Varying a nanobody against a bacterial acyl carrier protein

The starting design was a 116-residue nanobody directed at an acyl carrier protein from Pseudomonadota. Structures and the effects of replacements were all computed, with none measured in an experiment.

Target sequence: MTDTTARVEAAIRAALGTIKPASADIDGDADLALVAGLDSVEVMDLVMEIEDRLDVSIPVESLAEASTVNQLRTGICRLIDGGAPAGPA

Starting nanobody: EVQLVESGGGLVQAGGSLRLFCAASGFTVSTNDIAWLRQAPGKRREWVAEINSGGTLHYADSVKDRFTISRDNAKNTVSLQMNSLKPEDTAIYFCARISGISNWLWGQGTQVTVSS

Predicted starting complex, target first:
């Protein structure tokens, strides 16, 4: 039922645990970069780790300025569900 | 208006050098985190170099010792000197201002093609 939601949440949390272990359980509504103290390299690494775990490309500019785990999950779920590949084309 | 414009791309032989430029308008490069990223055909975008607001430089392992990022505060530009170029460096190169998770400002990109 919420397989995509759970999978995306787990990927975000796992990626966060790799980049900033102390922040893996951060409040889903907290400003992620500010509260976890991510610098720009860590932010770029986080996004790329999430992409690798989900095997998708994430055009971050299309995520409606998402800044929290909850906002990221919602935005990424929309990309996966609404943009489900019609195949390679 | 706030924008980044990349230039300097082109066709170059393997082993050659190329210098990319990133011109910023509407904000100051010296007080922001600026990165170069690239996207090769069929691959996801990857970062290659970053200069933060404090002046600290970071490089991806794949380009370390071959690429040099620098900043010209008077011209409000960031440059990427690329030496010892390899065919696998072929990509569209983007300059970006990195802010938060998803608030990134991109340029249009400049094509670098390294022929063998």
């Amino acid at each position: 039922m919420t397989d995509t939601t759970a999978r995306v949440e787990a990927a975000i949390r796992a990626a966060l645990g790799t980049i900033k272990p102390a922040s893996a359980d951060i409040d889903g509504d907290a400003d992620l970069a500010l509260v976890a103290g991510l610098d720009s390299v860590e932010v770029m690494d986080l996004v790329m780790e999430i992409e690798d775990r989900l095997d998708v490309s994430i055009p971050v500019e299309s995520l409606a300025e998402a800044s929290t785990v909850n906002q990221l999950r919602t935005g990424i779920c929309r990309l996966i569900d609404g943009g489900a590949p019609a195949g390679p084309a | 208006e706030v924008q980044l414009v990349e230039s300097g791309g082109g066709l170059v032989q393997a082993g050659g050098s190329l210098r990319l430029f990133c011109a910023a308008s509407g904000f100051t490069v010296s007080t922001n985190d600026i990165a170069w990223l690239r996207q090769a055909p069929g691959k996801r975008r990857e970062w290659v170099a970053e200069i933060n607001s404090g002046g600290t430089l970071h490089y991806a392992d794949s380009v370390k010792d071959r690429f040099t990022i620098s900043r010209d505060n008077a011209k409000n530009t960031v440059s990427l000197q690329m030496n010892s170029l390899k065919p696998e460096d072929t990509a569209i190169y983007f300059c970006a201002r990195i802010s938060g998770i998803s608030n990134w400002l991109w340029g249009q990109g400049t094509q670098v093609t390294v022929s063998s």

Residues are numbered sequentially along each chain, without an antibody numbering scheme.

The nanobody sat along the target helix running from S40 to D52. Its D33 and A35 in CDR1, E50 and H58 in CDR2, and I98 in CDR3 gathered around target S40, V41 and M44. Further along CDR3, I101 and W104 covered hydrophobic surface including target V43 and V47, while S102 hydrogen-bonded to the backbone of target A66. In the framework, R44 formed salt bridges with target D52 and D55, and W47 and W106 hydrogen-bonded to target D45 and E61, respectively. This was the first working design, and each variant was built on, and compared with, the working design of the time.

With D33K, predicted affinity fell sharply. The aspartate had rested against target S40, whereas the lysine variant could not be placed with confidence. A long, positive side chain may fit this spot poorly, even on an acidic target.

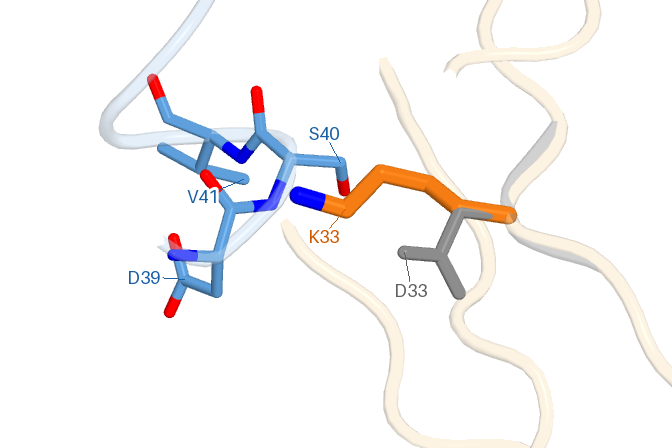
D33K laid onto the earlier pose near target D39, S40 and V41, with the old side chain gray, the new one orange and target residues blue. In every panel, a dashed line is a polar contact in that particular model; the description keeps to bonds found in a majority of the models.

S102L was predicted to be tolerated, with essentially no change. Leucine gave up serine's hydrogen bond to target A66 and reached a hydrophobic patch formed by target V47, I58, V60, L63 and L72. Binder W106 also lost its hydrogen bond, so gains and losses may have cancelled. The working design kept serine.

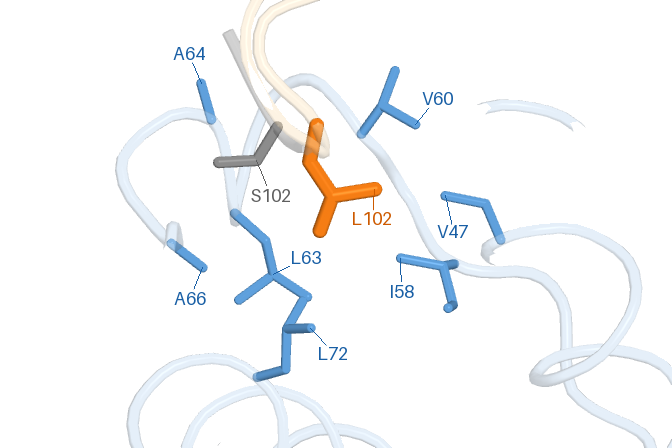
S102L with target V47, I58, V60, L63 and L72.

A35V made predicted binding much weaker. Alanine had touched target M44, but valine found no stable partner, and binder W104 lost contact with target V47. Valine branches right beside the backbone, a shape that may be awkward here.

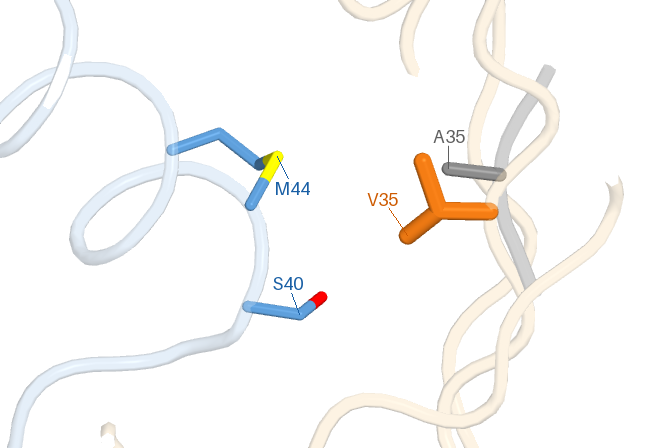
A35V beside target S40 and M44.

The calculation strongly disfavored E50I/G100F/S102Q. The variant removed the hydrogen bond from binder E50 to target S40, put a ring where glycine had only grazed target A33 and V43, and lengthened residue 102. No reliable pose emerged, and the blame could not be assigned to one replacement.

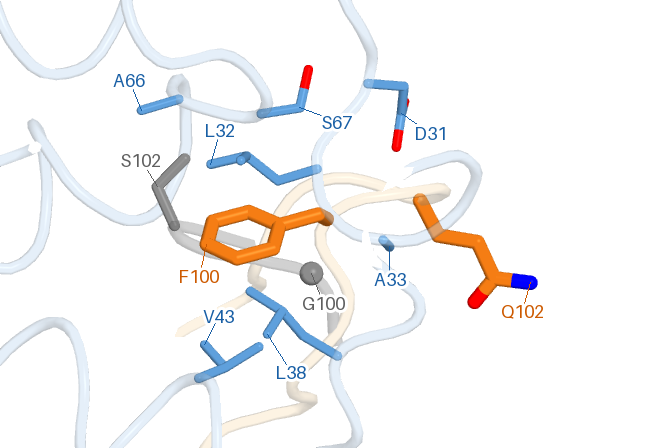
G100F and S102Q with target L32, A33, V43 and A66.

For E50Y/I98V/I101F, predicted affinity was also far lower. Binder E50 and I98 had both lain against target S40 and M44, and I101 against target L32, A33, V43 and L72. Two new rings and a shorter residue 98 may have spoiled that fit, but the model was too uncertain to show how.

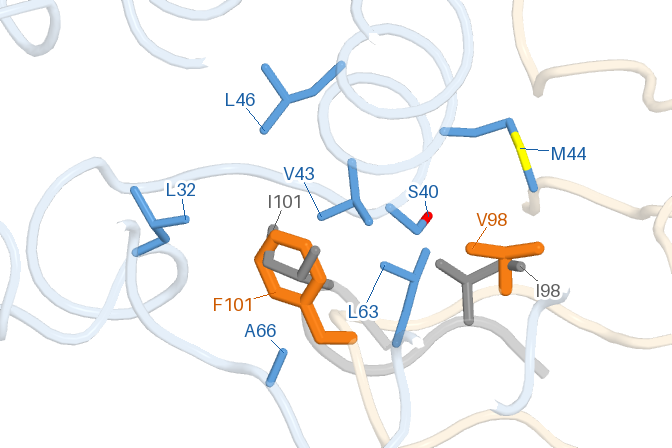
I101F and I98V with target L32, S40, V43 and M44.

Predicted affinity fell with E50L/I101L/W104F. L50 still touched target S40 and M44 but could not hydrogen-bond, and L101 retained only target L32 and V43. F104 kept target V43 while losing M44, V47 and V60. The side chains were all hydrophobic, yet they covered less of the target, which plausibly contributed.

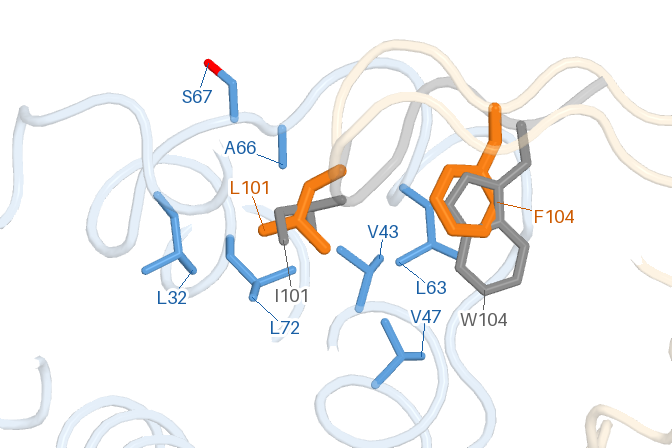
I101L and W104F with target L32, V43, V47 and L72.

T31N/E50L/W104F was predicted to be severely damaging. Binder residue 31 had no lasting target contact before or after, while L50 and F104 repeated the losses just described. That again suggested a cost for this pair, although the contacts did not explain why the decline was steeper with I101 intact.

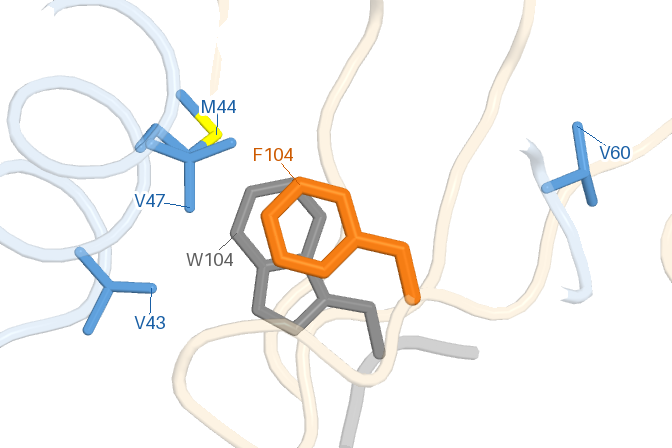
W104F with target V43, M44, V47 and V60.

S102Y gave weaker predicted binding. Tyrosine reached the same hydrophobic patch as leucine had and hydrogen-bonded to target E51, while serine's bond to target A66 and binder W106's bond to target E61 disappeared. A rigid ring may be harder to accommodate here than leucine, whatever contacts it adds.

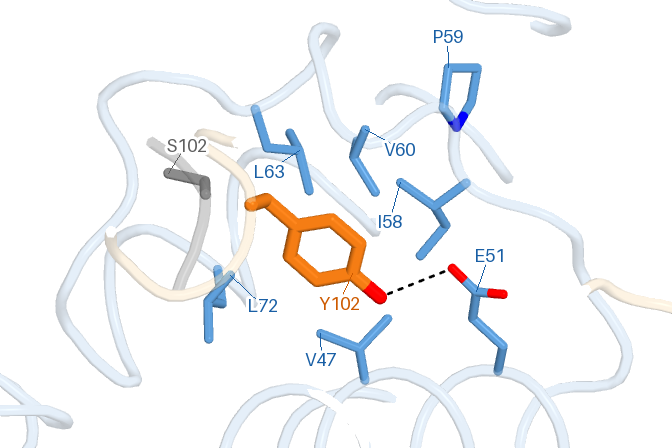
S102Y with target V47, E51, I58, V60 and L63.

With A35L/G100H/S102N, predicted affinity rose. Residue 35 switched from target M44 to S40, H100 settled against target A33, and N102 lay on target A64 and A66. Binder R45 gained a salt bridge with target E51, and the backbone of binder I98 hydrogen-bonded to target S40, while binder E50 lost its bond to that serine. The interface appeared to have readjusted as a whole, and no single replacement could be credited. All three were carried into the new working design.

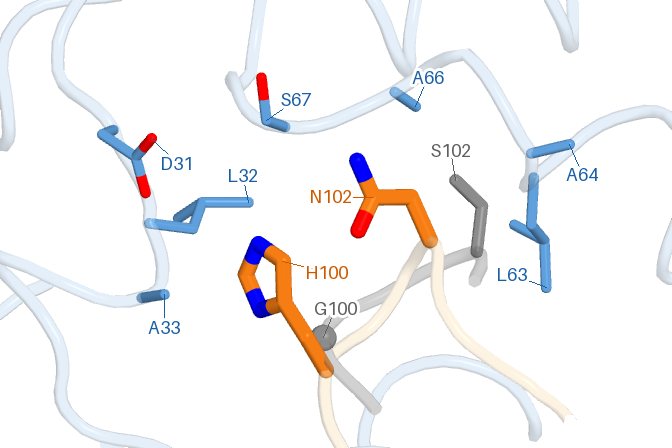
S102N and G100H with target A33, A64, A66 and S67.

N102F lowered predicted affinity greatly. Phenylalanine left target A64 and reached V47, L63 and L72, which binder I101 already covered in the working design. Binder L35 and I98 both lost their contacts with target S40. As with tyrosine, an aromatic residue 102 seemed to disturb the fit elsewhere.

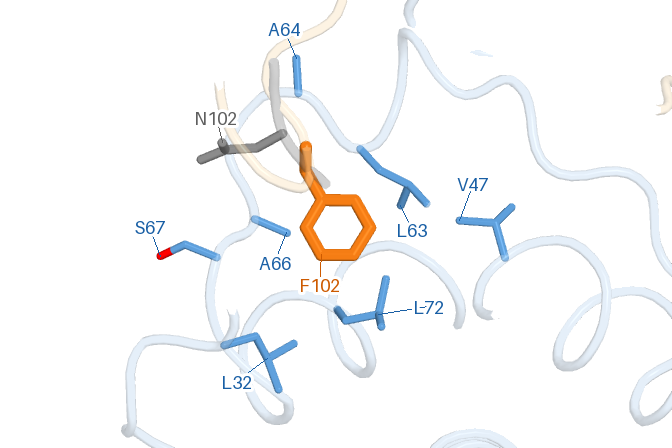
N102F with target V47, L63, A64, A66 and L72.

D33Y was heavily disfavored by the calculation and left no dependable pose. In the working design, the aspartate hydrogen-bonded to target S40. Tyrosine, like lysine earlier, probably could not reproduce that close polar fit.

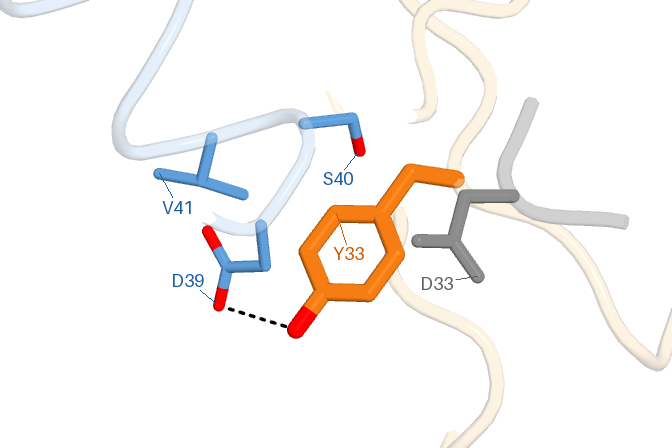
D33Y near target D39, S40 and V41.

Predicted binding was far weaker for D33R/L35F/N102M. Two binder residues that met target S40 became larger, and methionine replaced the asparagine lying on target A64 and A66. The complex could not be modelled confidently. Crowding at target S40 was a plausible cause, though these replacements were not tested separately.

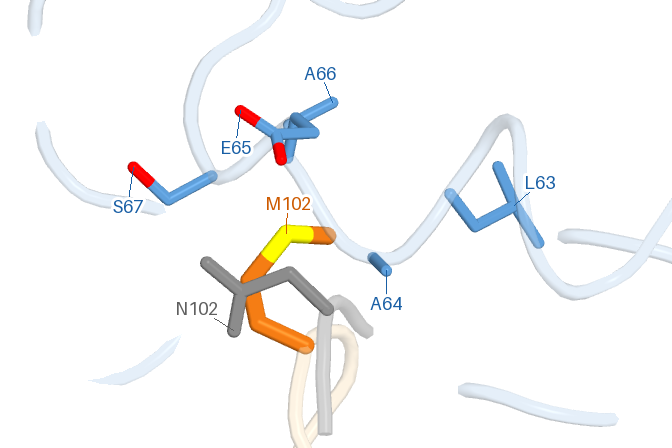
N102M with target L63, A64, A66 and S67.

I98L/H100F/N102Q brought a large drop in predicted affinity. L98 kept target V43 and M44 but lost the backbone hydrogen bond to S40, and Q102 made no consistent contact. F100 extended beyond target A33 to L32, L38, V43, L46 and L72, while binder I101 lost target V43 and V47. The ring may have displaced its neighbor.

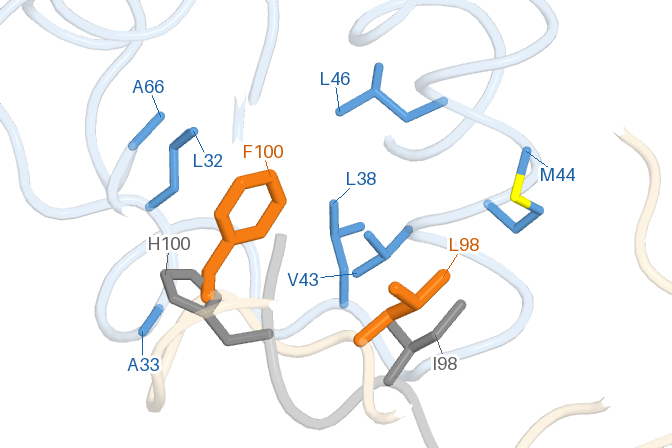
H100F and I98L with target L32, A33, L38, V43 and M44.

H100F alone was predicted to be very damaging too. The ring left target A33 for L32, L38, V43 and L46, and both binder D33 and the I98 backbone lost their hydrogen bonds to target S40. This replacement was thus sufficient for a large decline, perhaps because burying the ring pulled the binder out of position.

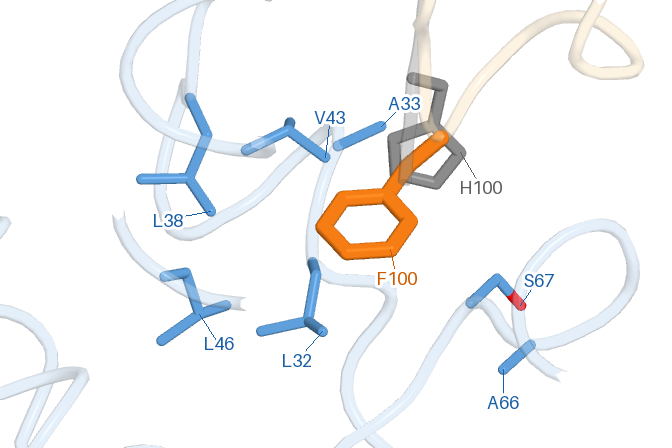
H100F with target L32, A33, L38, V43 and L46.

Predicted affinity dropped steeply with E50T/N102S/W104Y, and the pose became uncertain. Binder E50 had touched target V41, N102 had touched A64 and A66, and W104 had spanned M44, V60 and L63. All three became smaller, so lost coverage was a possible explanation, without any one being singled out.

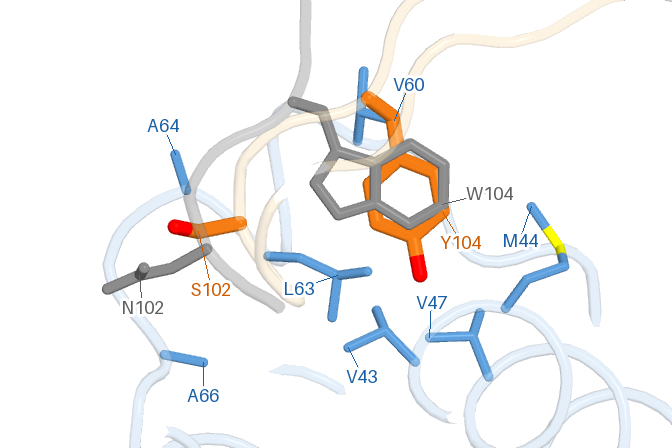
W104Y and N102S with target M44, V60, L63, A64 and A66.

D33E/I98N/I101P likewise had much lower predicted affinity and no trustworthy pose. It lengthened the aspartate bonded to target S40 and removed two isoleucines that together covered target V43, M44, V47, L63 and L72. Polar asparagine and backbone-constraining proline would be expected to substitute poorly on that surface.

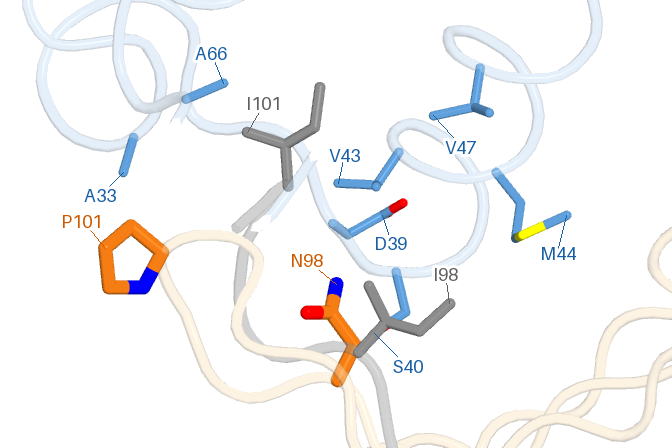
I101P and I98N laid onto the earlier pose, with target S40, V43, M44 and V47.

H100E was predicted to be advantageous. Glutamate touched target A33 just as histidine had, and no other contact changed clearly, so the contacts left the gain unexplained. One possibility is that a charged side chain stays at the rim instead of entering the hydrophobic patch as phenylalanine did. This variant became the working design.

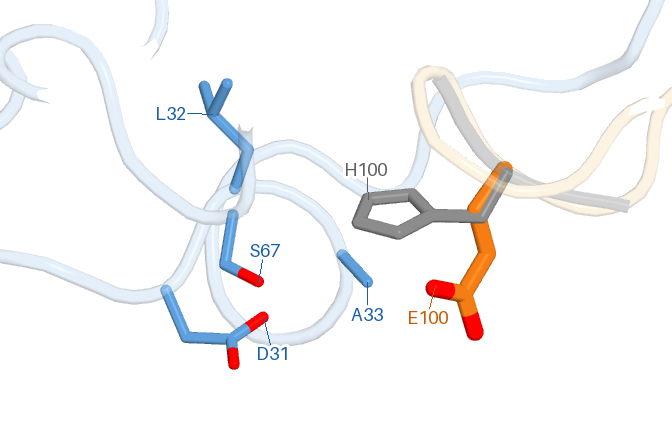
H100E with target D31, L32, A33 and S67.

The calculation went strongly against D33S/E50Y/E100W. It shortened the binder's aspartate at target S40 and put large rings in place of the glutamates touching target V41 and A33. With no credible pose, the causes could not be separated, though the result agreed with earlier difficulties at these positions.

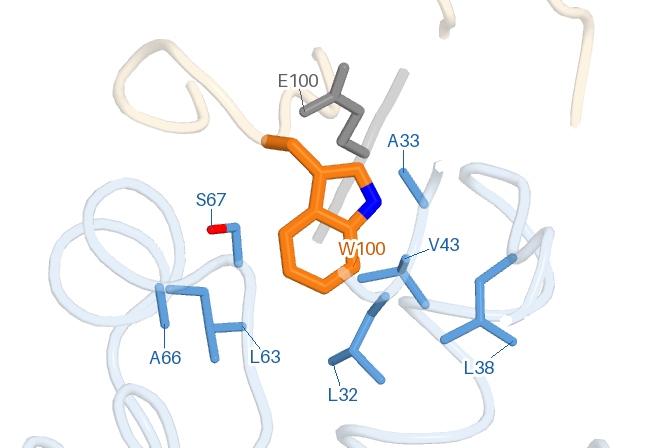
E100W with target L32, A33, L38 and V43.

E50K made predicted binding far weaker. Lysine kept glutamate's contact with target V41 and added a salt bridge to target D39 and a hydrogen bond to S40, while binder I101 lost target L63. These changes hardly accounted for so large a fall, and they showed that a new salt bridge need not improve a prediction.

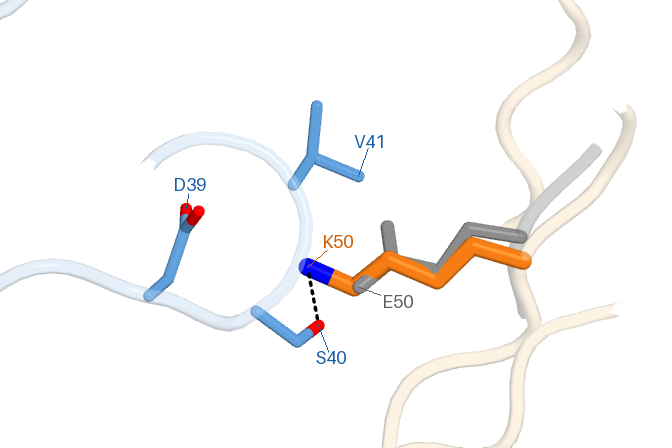
E50K with target D39, S40 and V41.

The best design overall therefore carried A35L/G100E/S102N. Its predicted affinity was higher than that of the start, and its interface was modelled with confidence.

Final nanobody: EVQLVESGGGLVQAGGSLRLFCAASGFTVSTNDILWLRQAPGKRREWVAEINSGGTLHYADSVKDRFTISRDNAKNTVSLQMNSLKPEDTAIYFCARISEINNWLWGQGTQVTVSS

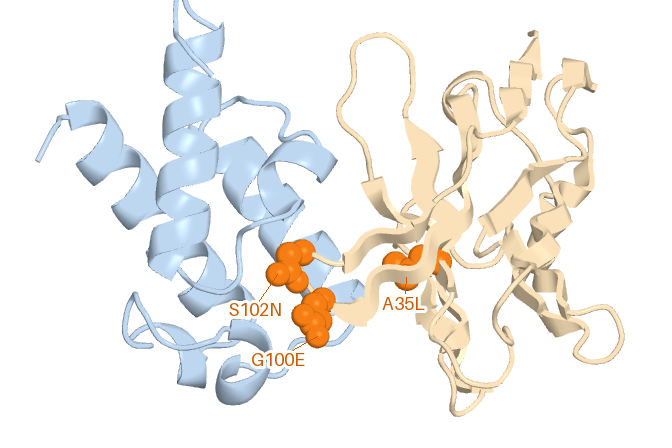
The whole final complex, with the target pale blue, the binder pale orange and side chains differing from the start as orange spheres.

The predictions favored a binder that covered the target's hydrophobic helical face while keeping a close polar fit at target S40. Binder I98, I101 and W104 supplied aliphatic and broad aromatic surface against target V43, M44, V47, V60, L63 and L72, although they were only ever replaced in combinations. Binder D33 and the I98 backbone hydrogen-bonded to target S40, with L35 alongside. In the framework, which was never varied, R44 paired with target D52 and D55, and W47 met target V41, M44 and D45.

At the rim, the calculation preferred polar side chains: glutamate at binder position 100 beside target A33 and, as part of a combination, asparagine at 102, which in the final model touched target A64 and A66 and hydrogen-bonded to S67. It also favored keeping binder D33 and E50, since every variant that altered either fared worse. The replacements to avoid, by these predictions, were lysine at 33 or 50, tyrosine at 33, valine at 35, phenylalanine at 100, and phenylalanine or tyrosine at 102, even where they added contacts.